User: The target is a bacterial short chain dehydrogenase.

Target sequence: MTVSSGLAFVPLRVSPTYNATKAAIHMLSESLRLQLDGTSVELVELVPPAVRTDLMPGQRDSEFAMPLDDFVTEVVELIDSQPDATEIRVERVEFLRHAEFRGDYADVVATLNRLDPH

Starting minibinder: SRLAAYVQLALFLSYIQYYVFEYAGEVSDLIPEYNSVVAETVSVDFRNVSKKTLKRLTNKVKKVSMKIAKKLGNDKLKDAIKKAYNIIMDEINS

A model of the two together, with the target as the first chain:
């Protein structure tokens, strides 16, 4: 299981290097999955939203970060209910993950960078 | 559960990546060890992982993460690593 981020898809202004590394992990996950096609090895990508932990600066007190227990519970449920999924996405990350597909990317960028000013 | 513990471990290790890339000039000698731990954790069959394997991986992740935090002189990160380790170990043993 690789771990990217919603920031692979919608940039946070204060973490350009982190956004870039997560975009690279997403594309690497896609590329490796193509190479593993026809093998017995599966590549599953986890795409987290902001998750409330002490590890990242400013996340502990963020009301917009998902509680860790809620994140882990939903991820486990998705893995069990969706055994063929190539990406695991909790509902909260869909705002970021599919912004470009919905066509509201610019509004999502503005909202994200207003809600997490750093 | 073991699956819950693995998910927490994978998230933990992915957050340490922020420090590795943000401070790559300071922690460059630790990057091979960090990448080795990432490769091992990513390649696990997470649907069928043993408690023994999870404990071993969690200890490896703690060890490299503490080396990174020590190199950076980041005491808040050291405390966060210890807390995350205990959360994961409690999940493995629950």
């Amino acid at each position: 299981m690789t771990v990217s981020s919603g920031l692979a898809f919608v940039p946070l202004r204060v973490s350009p290097t982190y956004n870039a590394t997560k975009a690279a992990i997403h594309m690497l996950s896609e590329s490796l999955r193509l190479q593993l096609d026809g093998t017995s090895v599966e590549l599953v990508e986890l795409v987290p939203p902001a998750v409330r932990t002490d590890l990242m600066p400013g996340q502990r007190d963020s009301e917009f970060a998902m509680p860790l227990d809620d994140f882990v519970t939903e991820v486990v449920e998705l893995i069990d209910s969706q055994p063929d999924a190539t990406e695991i996405r909790v509902e909260r990350v869909e705002f970021l993950r599919h912004a470009e597909f919905r066509g509201d990317y610019a509004d999502v960028v503005a909202t994200l960078n207003r809600l997490d000013p750093h | 559960s073991r699956l819950a513990a693995y998910v927490q471990l994978a998230l933990f290790l992915s957050y340490i990546q922020y420090y590795v890339f943000e401070y790559a000039g300071e922690v460059s000698d630790l990057i091979p060890e960090y990448n080795s731990v990432v490769a091992e954790t990513v390649s696990v069959d997470f649907r069928n992982v043993s408690k023994k394997t999870l404990k071993r991986l969690t200890n490896k992740v703690k060890k490299v993460s503490m080396k990174i935090a020590k190199k950076l002189g980041n005491d808040k990160l050291k405390d966060a690593i210890k807390k995350a380790y205990n959360i994961i170990m409690d999940e493995i043993n629950s």

All structures and binding changes here are computed from predicted interfaces, not measured. What happens on changing binder Val7 to Phe?

Reply: This is predicted to be very harmful. Val7, in the binder's first helix, rests against target Val75. Phe also reaches target Met1, Ile79 and Ile88, but the ring may be too bulky to sit comfortably among them. The starting design remains the baseline.

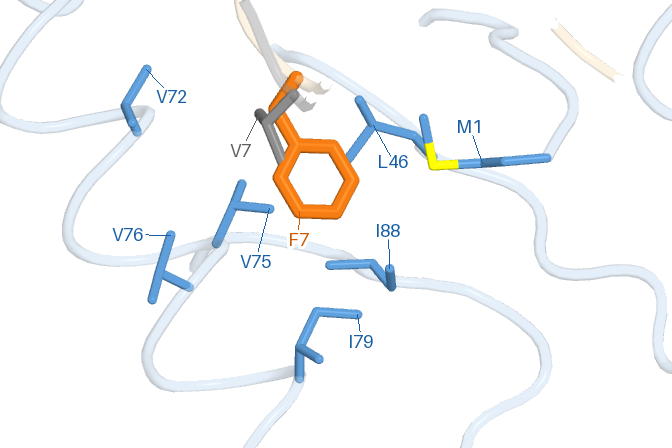
Binder Val7 to Phe, with the old side chain gray, the new one orange, and target residues including Met1, Val75, Ile79 and Ile88 blue. Only one of the repeated predictions is pictured each time, with dashes for its possible hydrogen bonds; the text counts only contacts that most of the models share.

User: What about Leu77 to Phe together with Ala80 to Ile?

Reply: The pair is computed to be unfavorable. In the third helix, Leu77 grazes target Leu55, while Phe finds no consistent partner. Ile80 meets target Asp54 and Leu55 just as Ala does. The added bulk brings no new contacts, though either change could be responsible. Neither is kept.

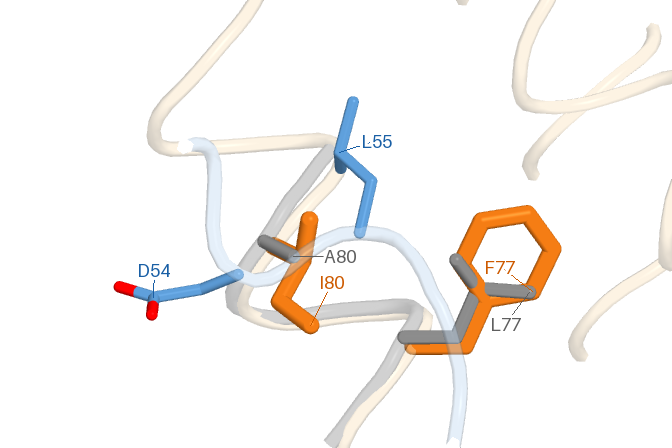
Binder Leu77 to Phe and Ala80 to Ile, with target Asp54 and Leu55.

User: And Tyr15 to Trp with Phe46 to Lys?

Reply: This candidate is predicted to be deleterious and is set aside. Trp15, in the first helix, trades target Thr53 for Pro57 and loses Tyr's hydrogen bond to the target Val51 backbone. Loop residue Phe46 lies against target Met1, Val44 and Ile79, whereas Lys retains only Ile79. Binder Gln8 and Tyr18 also lose contacts. A charge in a hydrophobic patch is a plausible cost, but the two changes cannot be separated.

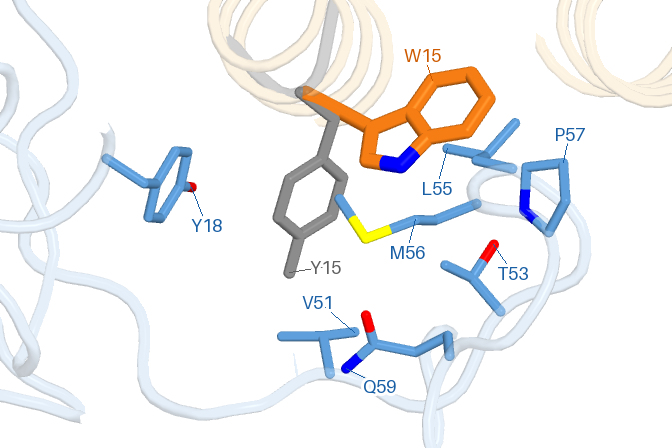
Binder Tyr15 to Trp, with target Val51, Thr53, Leu55, Met56 and Pro57.

User: How does binder Tyr18 to Ala fare?

Reply: It is predicted to be neutral. This first-helix position still touches target Tyr18 and Met56 but no longer Pro57. Binder Tyr15 loses its hydrogen bond to target Val51, and binder Tyr19 its packing against target Leu55. The ring seems dispensable even so, but the baseline keeps Tyr.

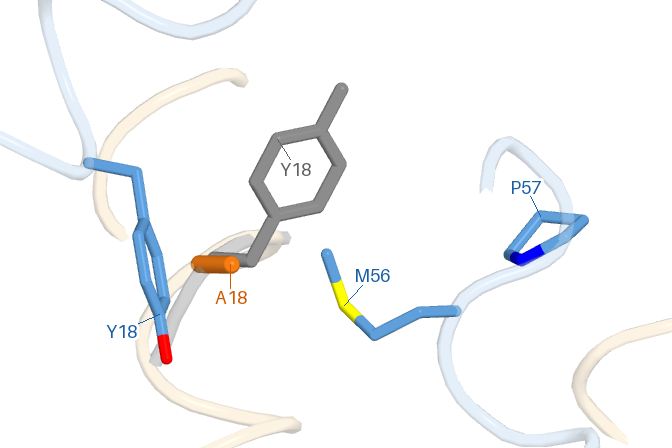
Binder Tyr18 to Ala, with target Tyr18, Met56 and Pro57.

User: What does Gln8 to Leu do?

Reply: The change is predicted to be beneficial. From the first helix, Gln8 touches target Val72, while Leu spans both Val72 and Leu68. Binder Phe12 now meets target Leu68 too. A nonpolar side chain probably suits this hydrophobic surface better than an amide does. Leu8 enters the baseline.

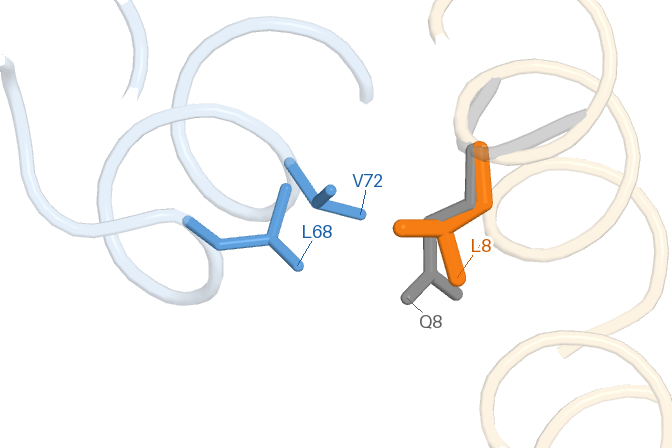
Binder Gln8 to Leu, with target Leu68 and Val72.

User: And binder Val42 to Glu?

Reply: This is computed to be favorable, and Glu42 is carried forward. Both residues lie against target Met1 and form a backbone-to-backbone hydrogen bond with it. Glu adds contact with target Thr2, while binder Gln17 loses a hydrogen bond to target Thr21. Since Val also touches Thr2 in the starting design, the contacts do not clearly explain the gain.

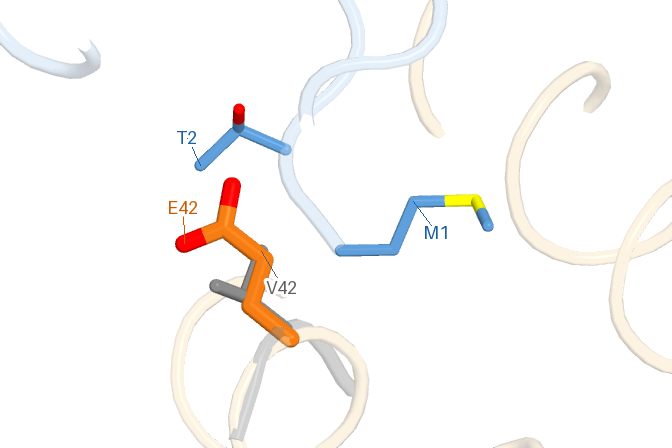
Binder Val42 to Glu, with target Met1 and Thr2.

User: What about changing that Glu42 to Phe?

Reply: It is predicted to be severely damaging. Phe preserves the backbone hydrogen bond and the contacts with target Met1 and Thr2, and adds Val3, so no lost contact accounts for the drop. Perhaps this spot beside the target's N-terminus prefers a flexible, charged group to a ring. Glu stays.

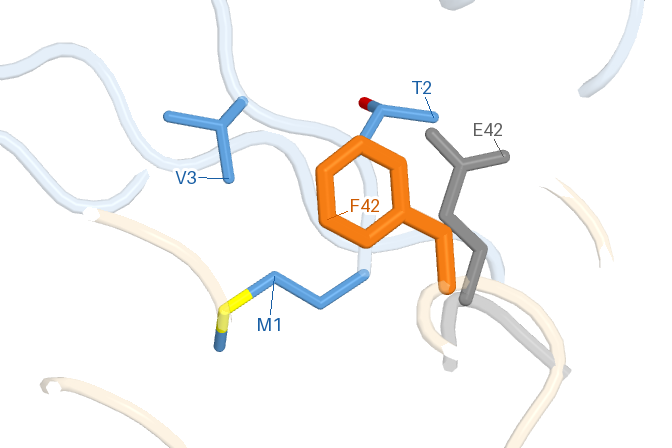
Binder Glu42 to Phe, with target Met1, Thr2 and Val3.

User: How about Ser14 to Tyr?

Reply: This candidate is computed to be strongly unfavorable. Ser14, in the first helix, sits against target Val3 and hydrogen bonds to target Lys22. Tyr touches target Thr2, Val3 and Ile25 but gives up that bond, and binder Glu42 loses its packing against target Met1. The ring probably crowds the site, and the baseline retains Ser.

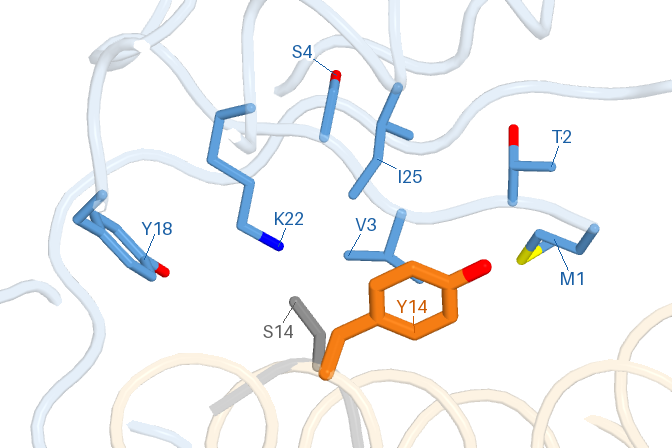
Binder Ser14 to Tyr, with target Thr2, Val3, Lys22 and Ile25.

User: What happens with Tyr15 to Gln?

Reply: That is predicted to be helpful. Gln maintains the contacts with target Thr53, Leu55 and Met56, and hydrogen bonds to Thr53 in place of the Val51 backbone. Nearby, binder Phe12 gains target Thr53, and binder Gln17 bonds to target Thr21 and leans on Lys22. The slimmer amide may let the helix settle more snugly. Gln15 joins the baseline.

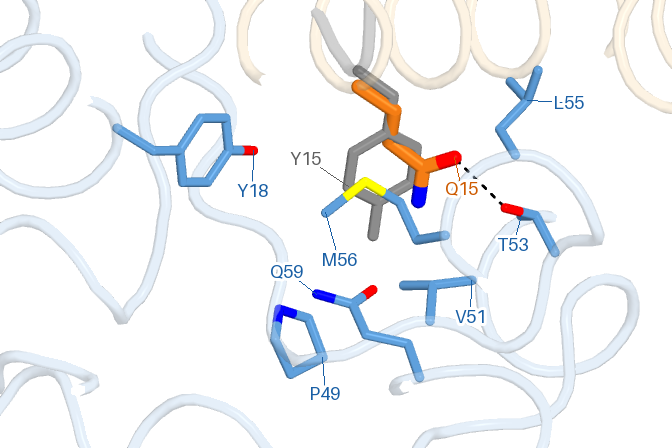
Binder Tyr15 to Gln, with target Val51, Thr53, Leu55 and Met56.

User: And Leu3 to Ile?

Reply: The swap is predicted to be harmless. Near the start of the first helix, Leu3 covers target Val76 and Ile79, while Ile reaches only Ile79. The Val76 contact apparently matters little here. With nothing gained, Leu remains.

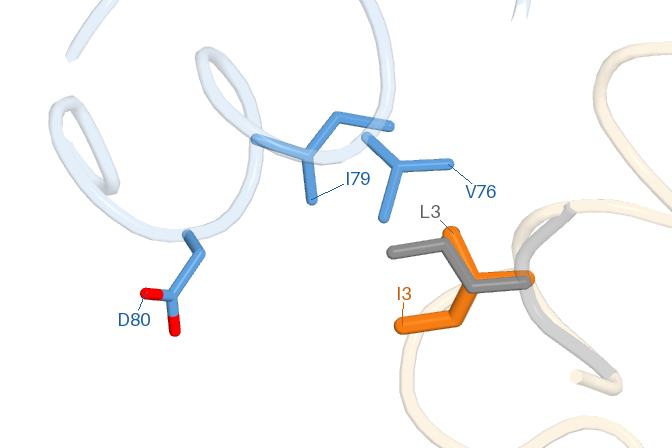
Binder Leu3 to Ile, with target Val76, Ile79 and Asp80.

User: What does Ala84 to Ser do?

Reply: It is predicted to be neutral. Either residue at this third-helix position only brushes target Leu55, so the added hydroxyl probably has little to act on. The baseline is unchanged.

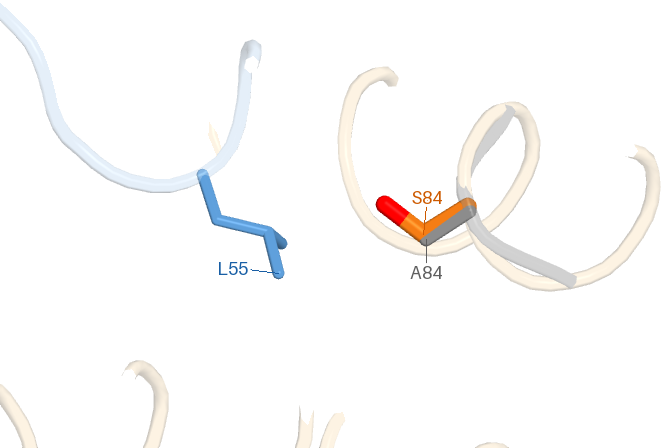
Binder Ala84 to Ser, with target Leu55.

User: How does Ser14 to Glu fare?

Reply: This change is predicted to be harmful. Glu still touches target Val3, forms a salt bridge with target Lys22 and hydrogen bonds to target Tyr18. Binder Val7 gains target Val72, but binder Gln17 loses its bond to target Thr21. Fitting a longer, charged side chain here may cost more than the salt bridge returns, so Ser stays.

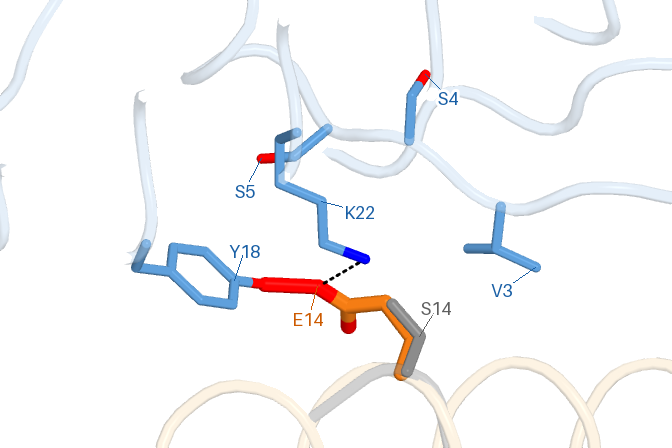
Binder Ser14 to Glu, with target Val3, Tyr18 and Lys22.

User: What about Phe12 to Trp?

Reply: Trp is predicted to be tolerated, without improving on the baseline. Phe12, in the first helix, contacts target Thr53, Leu55 and Leu68, and Trp holds only Leu55. Gains elsewhere may compensate: binder Ser14 and Gln15 add hydrogen bonds to target Tyr18 and Val51, respectively, and binder Tyr19 meets target Met56. Phe is retained.

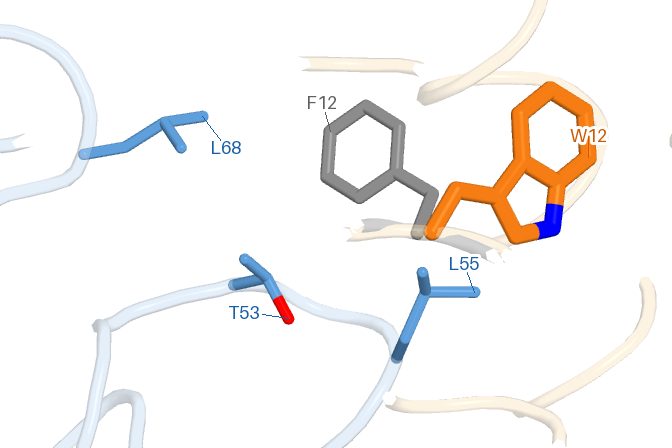
Binder Phe12 to Trp, with target Thr53, Leu55 and Leu68.

User: And Ser14 to Met with Lys83 to Arg?

Reply: Together they are predicted to be highly deleterious, and both are dropped. Met lies against target Val3, Lys22 and Pro48 but lacks Ser's hydrogen bond, and binder Gln17 loses its bond to target Thr21 and its packing against Lys22. In the third helix, Arg83 preserves Lys's salt bridge to target Asp54. Met14 is thus the likelier cause, though no candidate isolates it.

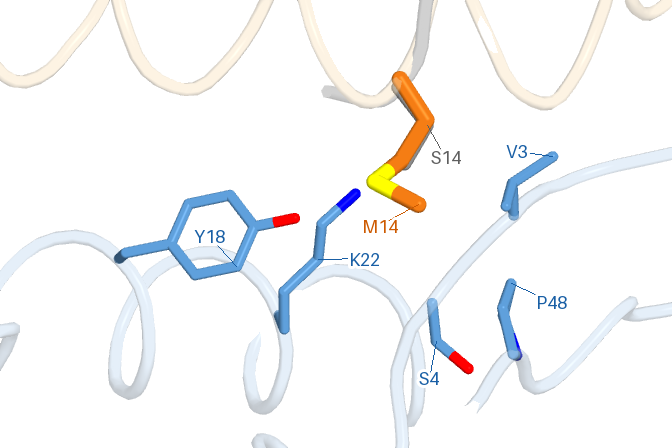
Binder Ser14 to Met, with target Val3, Lys22 and Pro48.

User: What happens with Ile87 to Leu?

Reply: This is predicted to be harmless. Both isomers make only glancing contact with target Leu68 from the third helix, which suggests a peripheral position. Binder Tyr19 picks up target Pro57 without evident benefit, and Ile stays.

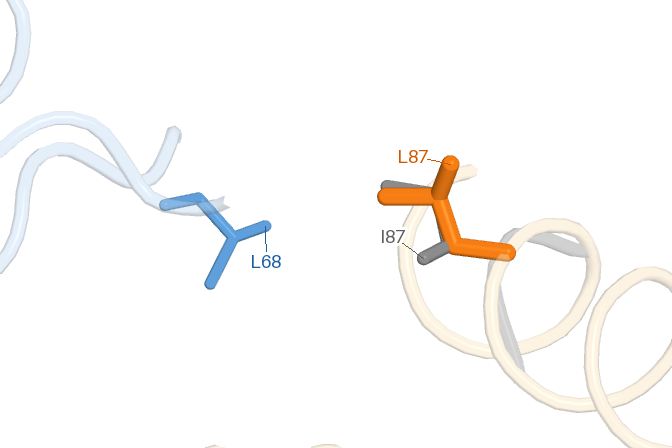
Binder Ile87 to Leu, with target Leu68.

User: How about Leu11 to Val?

Reply: The candidate is predicted to be neutral. Leu11 extends from the first helix to target Pro48, Val51 and Phe71, while the shorter Val reaches only Phe71. Binder Val7 gains target Val72 and binder Gln15 bonds to the target Val51 backbone, possibly offsetting the loss. The baseline keeps Leu.

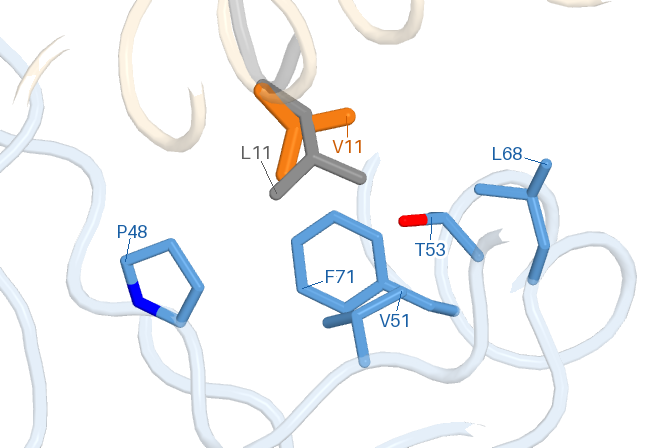
Binder Leu11 to Val, with target Pro48, Val51 and Phe71.

User: What about Ala4 to Tyr with Phe21 to Thr?

Reply: The pair is predicted to be advantageous, and both first-helix changes are kept. Ala4 hardly reaches target Val72 and Val76, whereas Tyr rests on both and hydrogen bonds to target Asp69. Binder Thr21 retains Phe's contact with target Thr21 and adds target Thr17. Binder Val7 gains target Val72, and binder Ser14 and Gln15 gain hydrogen bonds, while binder Gln17 loses its bond to target Thr21 and its packing against Lys22. Tyr plausibly fills unused space, but neither change can be credited alone.

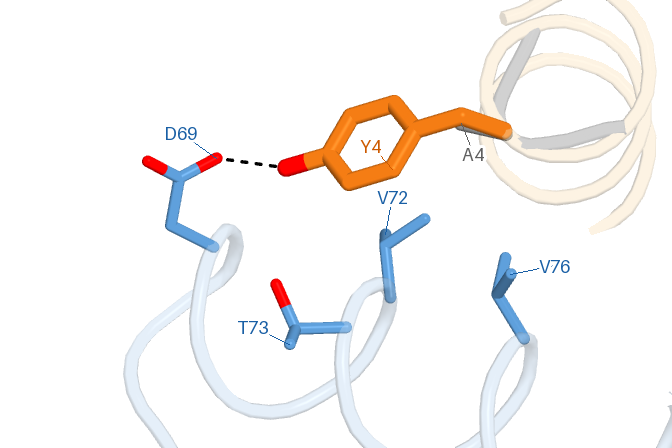
Binder Ala4 to Tyr, with target Asp69, Val72, Thr73 and Val76.

User: Which design comes out best overall?

Reply: It combines Ala4 to Tyr, Gln8 to Leu, Tyr15 to Gln, Phe21 to Thr and Val42 to Glu. It is computed to be far more favorable than the start, with a confidently predicted interface.

Its sequence is: SRLYAYVLLALFLSQIQYYVTEYAGEVSDLIPEYNSVVAETESVDFRNVSKKTLKRLTNKVKKVSMKIAKKLGNDKLKDAIKKAYNIIMDEINS

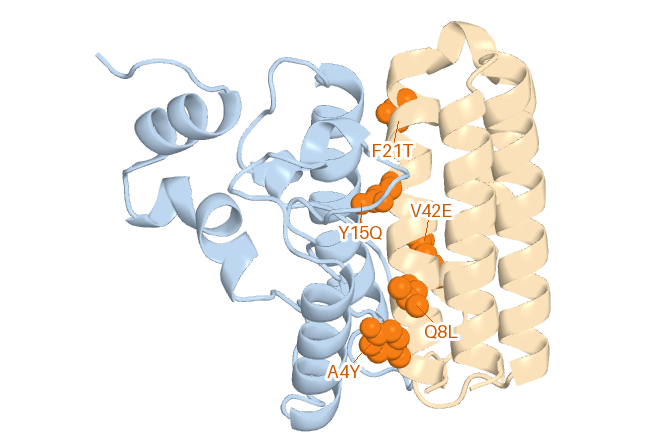
The whole final complex, with the target pale blue, the binder pale orange and the side chains that differ from the start as orange spheres.

User: What does this target want from a binder?

Reply: The predictions favor a first helix with a hydrophobic face. Binder Leu3, Val7, Leu8, Leu11 and Phe12 cover the target's nonpolar residues from Leu68 to Ile79, along with Pro48, Val51 and Leu55. Leu is preferred to Gln at position 8, and Tyr4 is favored in combination with Thr21.

Further along that helix, they favor compact hydrogen-bonding residues: Ser14 facing target Lys22, and Gln15 facing target Thr53 and Val51. Beside target Met1 and Thr2, binder Glu42 is preferred to Val or Phe. The best design also retains binder Phe46 on a hydrophobic patch, and salt bridges from binder Arg47 to target Glu42 and binder Lys83 to target Asp54, though their individual contributions are untested.

The changes tried at binder positions 3, 11, 12, 18, 84 and 87 make little predicted difference. The predictions argue against Phe at 7 or 42 and larger residues at 14, and against pairing Trp15 with Lys46 or Phe77 with Ile80. Several of the most damaging side chains touch more of the target than those they replace, so fit appears to matter more than reach.